Interviewer: The target is the HTH merR-type domain-containing protein from Rhodopirellula bahusiensis.
Target sequence: MPHDIDLTSVGRIAGQFQTPVTRLMSIIEQLNIVPQQRLNGVGYYHPNDVERIAAVLRERSGNTIPTMDRQGIQ
Starting binder sequence: MLEEFRRKVRENREEFKRLVREQLRIIRSLGLRLTRRALIEVNIYALAQEYLSKHRGISSPEEVAEFLRRNPEIYRFLEEFARELMNQ

In silico complex, binder last:
Amino acid sequence: MPHDIDLTSVGRIAGQFQTPVTRLMSIIEQLNIVPQQRLNGVGYYHPNDVERIAAVLRERSGNTIPTMDRQGIQ
Amino acid sequence: MLEEFRRKVRENREEFKRLVREQLRIIRSLGLRLTRRALIEVNIYALAQEYLSKHRGISSPEEVAEFLRRNPEIYRFLEEFARELMNQ
Repeated sequence: MPHDIDLTSVGRIAGQFQTPVTRLMSIIEQLNIVPQQRLNGVGYYHPNDVERIAAVLRERSGNTIPTMDRQGIQ
Repeated sequence: MLEEFRRKVRENREEFKRLVREQLRIIRSLGLRLTRRALIEVNIYALAQEYLSKHRGISSPEEVAEFLRRNPEIYRFLEEFARELMNQ
């Protein structure tokens, strides 16, 4: 009954959101996300981190709630 | 490009089967218990990296990931092939 780990590669994330890998890596760095595991040099991410990345990608691709970047001004 | 990719991968089947076994050994040695989905994905990358480094001079993980992103039909083939090799 062990809890198997479900991880998602950087490449799968890039493909899912149709985003160049270099741009995706920049977002991951900006969010200070560290891969849960690195195998053969490829970063693998926990589903919670994938959701954080996905939120940024949706925001920047025009699905953005416009007030997020300006709330610090108000 | 898919036909050439498929032919070269299948021509080197025994090498790729050894690669899949080595990936499983490495994962076990790290104490990881991956879901089948995650394990398949690890093997997709190992297979892609071996092919691309040998035949295209591409070895960086980021370049491999970008290649697979731009070539979803190759990704799907590798997924099927990885499943096949894992079942042997």
Every structure here is a computed model, and every verdict on binding is inferred from such models, not measured. The first trial makes three changes to the binder at once: E41K/V42L on helix 2 and Y75F on helix 4. What happens?

Designer: The trio is predicted to be strongly damaging, so the starting design remains the parent. There, E41 hydrogen-bonds to the side chain and backbone of target S9 and packs against target S9, R12 and Y44. V42 packs on target L39 and Y44, and Y75 hydrogen-bonds to target R12. With the changes, the model finds no reliable way to dock the binder, so no new contacts can be read. One likely problem is that E41K puts a positive charge near target R12, but the trial can't separate the three changes.

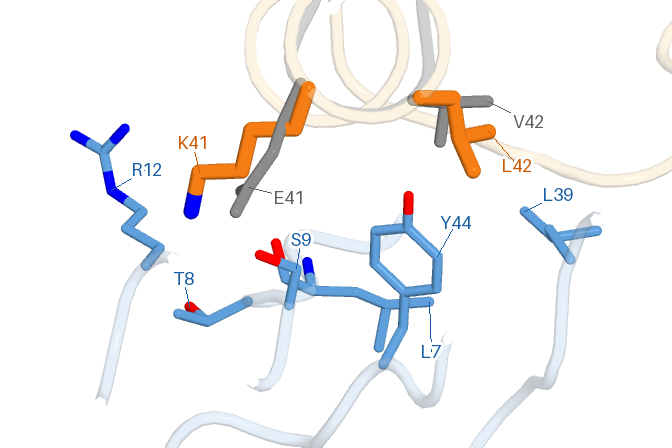
E41K and V42L modelled on the earlier pose, with the old side chains gray, the new ones orange, and target residues including S9, R12, L39 and Y44 blue. Only one of the repeated predictions is pictured each time, with dashes for its possible hydrogen bonds; the text follows the consensus of the predictions, so the two can differ.

Interviewer: The next trial changes position 41 alone, to an aromatic: E41Y. How does it do?

Designer: It comes out far behind the parent in the prediction, and is dropped. Here the blame is isolated: one substitution is enough to lose the dependable docked pose. E41 offers a negative charge and compact hydrogen bonding at target S9, beside target R12. Tyrosine can still hydrogen-bond, but it is bulkier and uncharged, which probably suits this spot poorly.

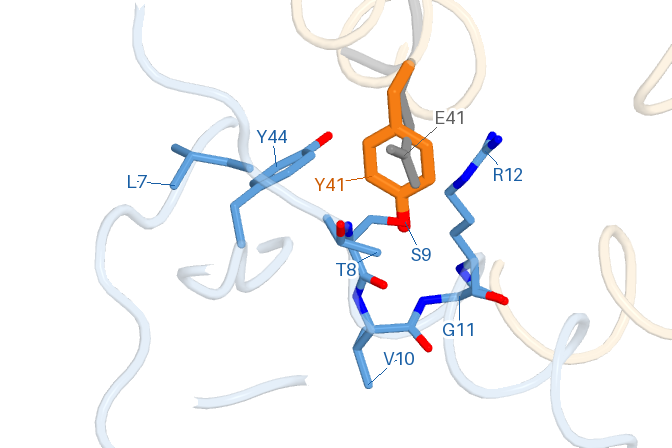
E41Y modelled on the earlier pose, near target residues S9, R12 and Y44.

Interviewer: Now E41F, joined by two helix 3 changes, A65M and E66D. Does phenylalanine fare differently?

Designer: No, a large predicted loss again, and the parent is unchanged. Phenylalanine can't replace the side-chain hydrogen bonds E41 makes to target S9. On helix 3, A65 packs on target V21, while the side chain of E66 hydrogen-bonds to V21's backbone. No trustworthy pose emerges for the triple variant, so how M65 and D66 would sit is unknown, and the blame can't be divided.

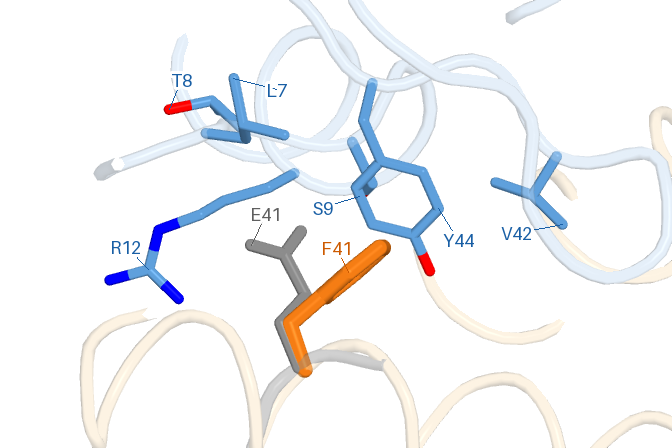
E41F modelled on the earlier pose, near target residues S9, R12, V42 and Y44.

Interviewer: What about an aliphatic residue there? This trial combines L30V on helix 1, E41L on helix 2 and R69I on helix 3.

Designer: The set is predicted to weaken binding severely, and it isn't carried forward. L30 makes only slight contact with target Q37 and L39, so it had little to lose. E41 and R69 do more: R69 lies along target A14, G15, T19 and P20. Leucine and isoleucine remove a charge at each of those two positions, a plausible handicap. With no confident docking to inspect, though, the trial doesn't say which change matters most.

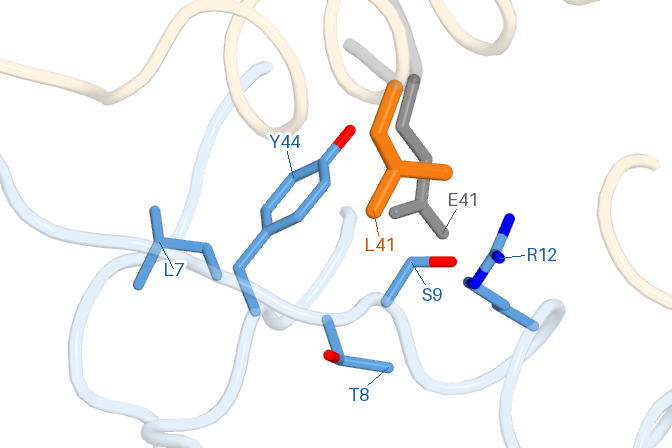
E41L beside target residues S9, R12 and Y44.

Interviewer: Position 41 again, alone: E41D, which keeps the acid but shortens it. What does the prediction say?

Designer: It comes out far ahead, and the E41D design becomes the parent. D41 keeps both hydrogen bonds to target S9, to its side chain and its backbone, and still packs on S9 and R12. It gives up the packing on target Y44. Nearby, R37 trades a side-chain hydrogen bond to the backbone of target L7 for one from its own backbone to target R12, and A38 now packs on L7. The charge is the same as before, so the shorter side chain probably fits better against S9.

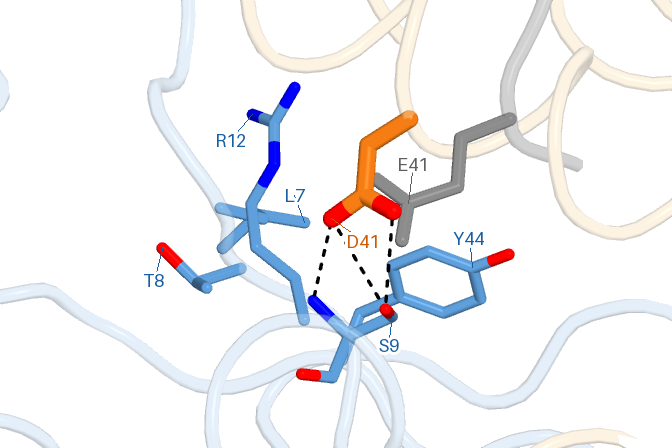
E41D beside target residues S9, R12 and Y44.

Interviewer: With D41 in place, the next trial trims its neighbor on helix 2: V42A. Is the smaller side chain enough?

Designer: It is predicted to be highly damaging, so V42 stays. Valine packs on target L39 and Y44; alanine only grazes them. I27 picks up packing on L39 and D41 on Y44, yet the verdict is still poor. The simplest reading is that alanine is too small to fill this greasy contact.

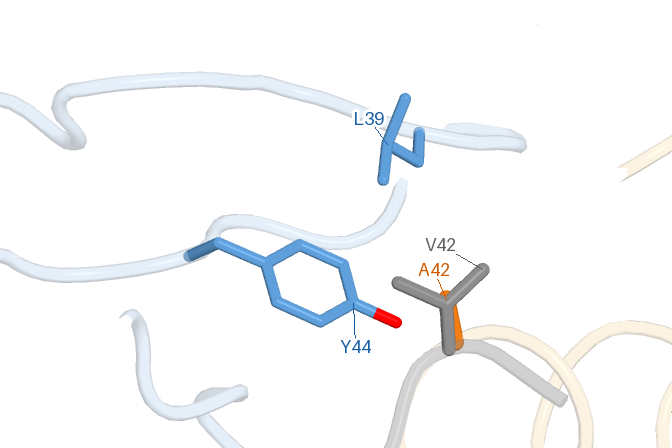
V42A beside target residues L39 and Y44.

Interviewer: Then the opposite idea, more bulk on helix 2: A38M. Does the added contact help?

Designer: The larger side chain falls far behind in the prediction, and the parent stands. M38 does touch more, reaching target D6 as well as L7. But R33 and T35, in the loop before helix 2, both lose their backbone-to-backbone hydrogen bonds with target I5, and R37 loses its backbone bond to target R12. Methionine may be too large for the space alanine occupies, pushing the loop out of register.

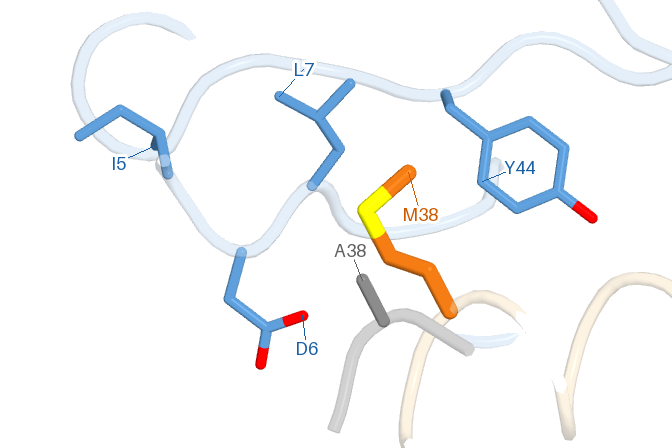
A38M beside target residues I5, D6, L7 and Y44.

Interviewer: Three polar positions change together next: R33Y in the loop, and R37K/D41H on helix 2. What is the outcome?

Designer: A steep predicted loss, and none of the three is kept. In the parent, R33 pairs backbone to backbone with target I5. R37 forms a salt bridge with target D6 and hydrogen-bonds to target T8, and D41 holds S9. The variant has no pose firm enough to interpret. R37K preserves the positive charge, whereas D41H gives up the acid beside target R12, which is a reasonable suspect but not a proven one.

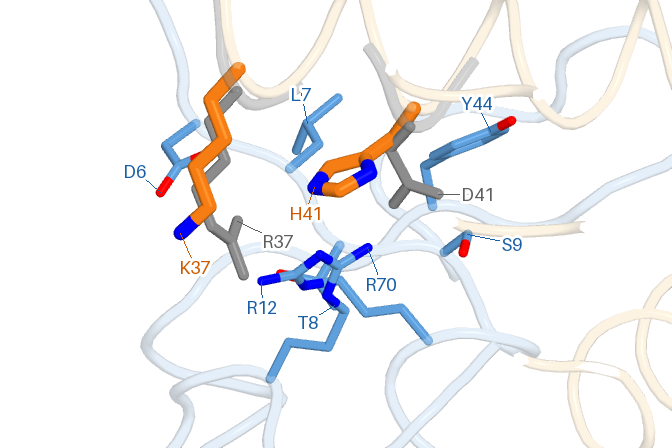
R37K and D41H beside target residues D6, T8, S9 and R12.

Interviewer: Helix 4 now, with a single change that removes a positive charge: R83Q. Does it matter?

Designer: It is predicted to be tolerated, with essentially no difference from the parent, which is retained. Neither R83 nor Q83 makes a steady contact with the target. With no partner to lose, a neutral result is what one would expect.

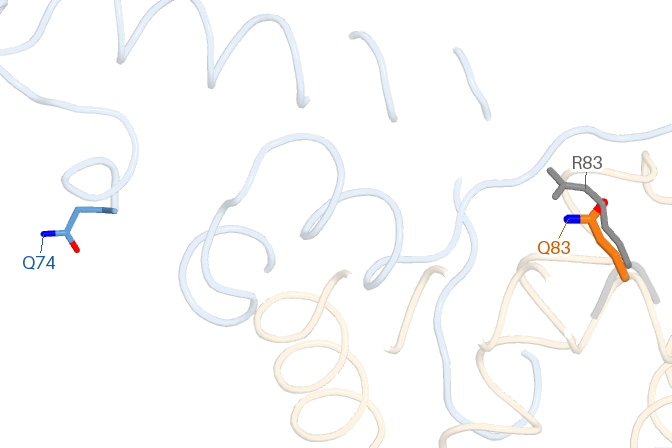
R83Q, with target residue Q74 the only one drawn nearby.

Interviewer: Back to helix 3, where a long charged side chain becomes a short polar one: R69S. How does that turn out?

Designer: Binding is predicted to weaken greatly, so R69 remains. In the parent it packs along target A14, Q18, T19 and P20 and hydrogen-bonds to Q18 through both side chain and backbone. S69 keeps only a faint touch on target G15, and P61 also loses its packing on target V42. The short serine probably can't span the surface that arginine covered.

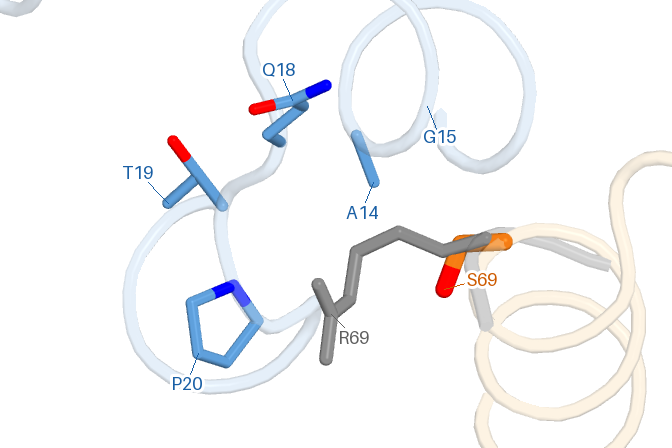
R69S beside target residues A14, G15, Q18, T19 and P20.

Interviewer: The same R69S returns with company: I40V on helix 2 and A65V on helix 3. Does the company change the result?

Designer: Yes, this set comes out ahead in the prediction, by a clear margin, and all three changes enter the parent. The contacts of R69 are still lost, but V65 packs on target V10, V21 and V42, where A65 reached only V21. E79 gains a salt bridge with target R12, and D41 packs on Y44. There are costs too: E62 and E66 lose their contacts with V21. V40 touches R12 as lightly as I40 did. Valine's extra greasy surface among target valines probably helps, but A65V was never tried alone, so the credit belongs to the set.

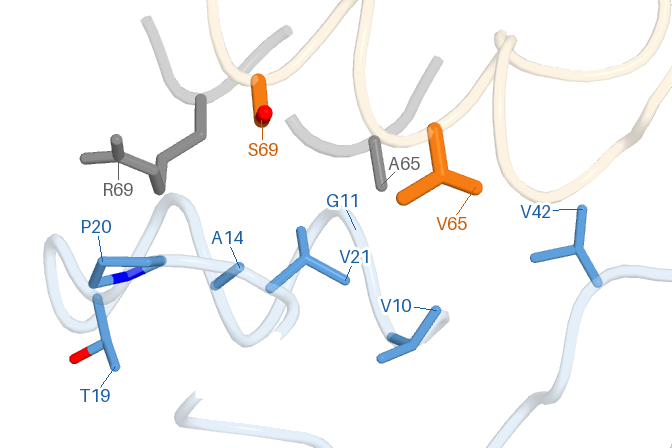
R69S and A65V beside target residues V10, V21 and V42.

Interviewer: A helix 1 change follows, swapping a charge for a greasy side chain: K17L. What is the verdict?

Designer: No real change is predicted, and the parent keeps K17. Neither lysine nor leucine makes a steady contact with the target. Since the position sits away from the interface, that indifference makes sense.

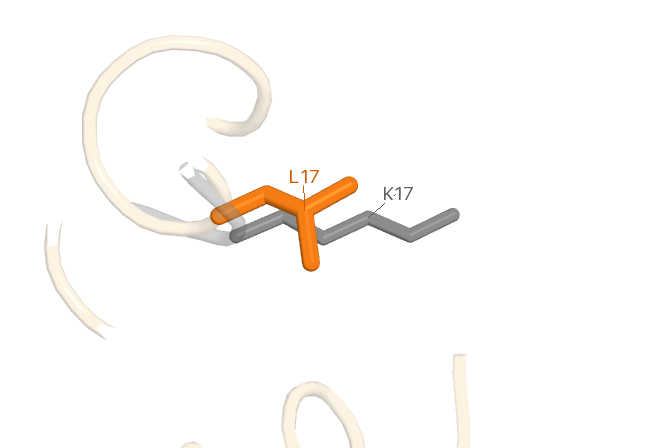
K17L, with no target residue close enough to be drawn.

Interviewer: Next come L34F in the loop and V65A/E66D on helix 3. Does the larger aromatic make up for the smaller valine replacement?

Designer: It doesn't: the combination is predicted to be severely damaging, and the parent holds. F34 actually gains contact, packing on target I5 and L39 as well as L7. A65, however, is reduced to light touches on target G11 and V21, and D66 grazes V21 much as E66 did. A38 loses its packing on D6 and L7, and R37 its backbone bond to R12. Losing the valine's greasy contact is a likely contributor, though F34 may also disturb its surroundings.

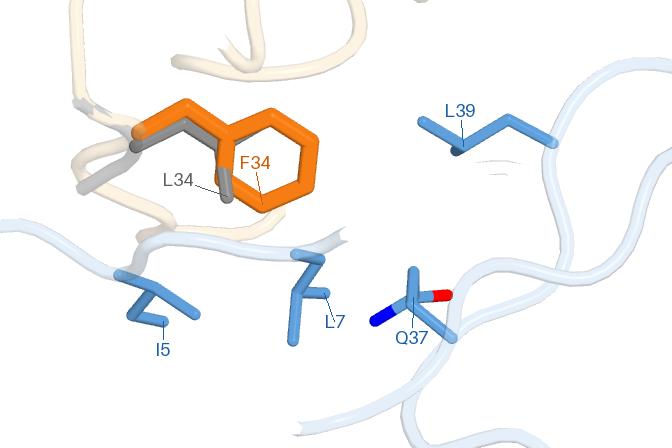
L34F beside target residues I5, L7, Q37 and L39.

Interviewer: Another aromatic goes into that loop, L32W, together with S69A on helix 3 and Y75F on helix 4. Is this one accepted?

Designer: No, it trails the parent by a wide margin in the prediction. L32 packs on target Q37; W32 shifts to I5 and Q36. A69 grazes V21 just as S69 did, and F75 packs on R12 more fully than Y75, so neither shows an obvious loss. But R37 loses its backbone bond to R12 and its packing there, and A38 lets go of D6. Tryptophan's bulk may be what unsettles this region, though the trial doesn't isolate it.

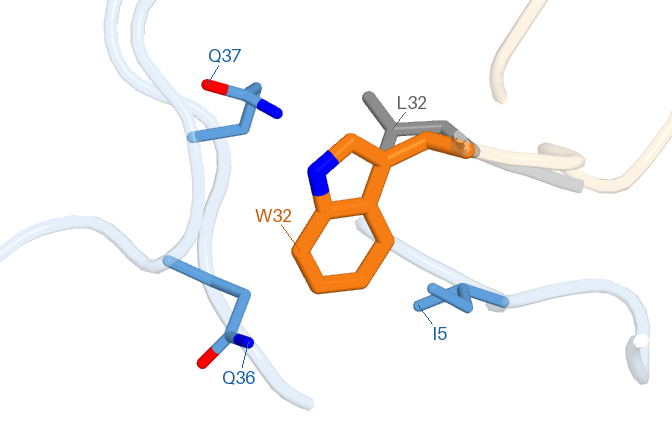
L32W beside target residues I5, Q36 and Q37.

Interviewer: Now three helix 2 changes: R37W/A38H/Q49H. What do they do?

Designer: Together they bring a large predicted loss, and the parent is kept. W37 still packs on target T8 and R12, but it has no charge to pair with target D6, so the salt bridge disappears. H38 keeps L7 and swaps D6 for Y44. H49 loses the hydrogen bond Q49 makes to the backbone of target N40. The loop suffers as well: R33 loses its backbone pairing with I5, and L32 and L34 lose their packing. The missing charge pair is a sensible partial explanation.

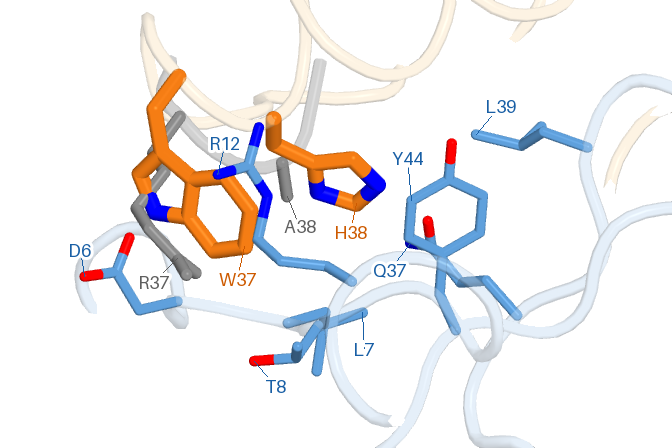
R37W and A38H beside target residues D6, L7, T8, R12 and Y44.

Interviewer: And this trial: Q23D on helix 1, Y45K on helix 2 and Y75F on helix 4?

Designer: The trio is predicted to be very damaging, and the parent is unchanged. Q23 hydrogen-bonds to target N40, Y45 packs on target S9, and Y75 only brushes R12. The model gives no convincing pose for the variant, so the new contacts are unknown. Y45K replaces an aromatic surface with a flexible charge close to R12, a plausible fault, but the three can't be told apart.

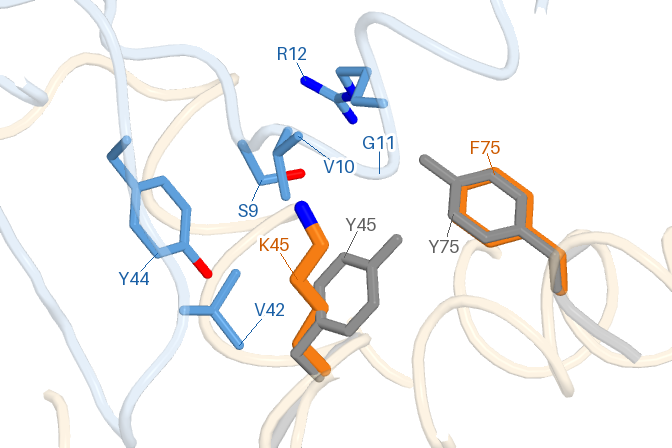
Y45K and Y75F modelled on the earlier pose, near target residues S9, R12 and Y44.

Interviewer: Which design stands at the end?

Designer: The one carrying I40V, E41D, A65V and R69S, which is predicted to be far better than the start.
Final binder sequence: MLEEFRRKVRENREEFKRLVREQLRIIRSLGLRLTRRALVDVNIYALAQEYLSKHRGISSPEEVVEFLSRNPEIYRFLEEFARELMNQ

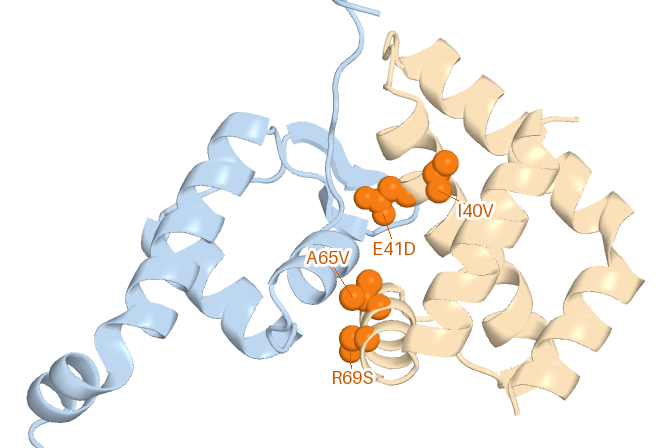
The whole final complex, with the target pale blue, the binder pale orange, and the side chains that differ from the start shown as orange spheres.

Interviewer: So what does this target want from a binder?

Designer: The predictions favor a short acid at position 41, against target S9 and R12. Aspartate does far better than glutamate, and tyrosine alone fails. Lysine, phenylalanine, leucine and histidine fail too, though only in company.

Position 42 needs a greasy side chain larger than alanine, facing target L39 and Y44. Position 38 favors small alanine over methionine. Position 37 appears to want arginine, which pairs with target D6, but its replacements were never tested alone.

The loop from 33 to 35 pairs backbone to backbone with target I5, and bulky changes in or beside it tend to accompany losses. At 65, valine among target V10, V21 and V42 looks favorable, with the credit shared. Serine at 69 is predicted to be harmful alone, yet acceptable alongside V65 and V40, so its value depends on its surroundings.

Positions 17 and 83 look free to vary, at least for the one change tried at each. Above all, more contact isn't automatically better: M38 and F34 both touch more of the target, and both designs are predicted to be worse.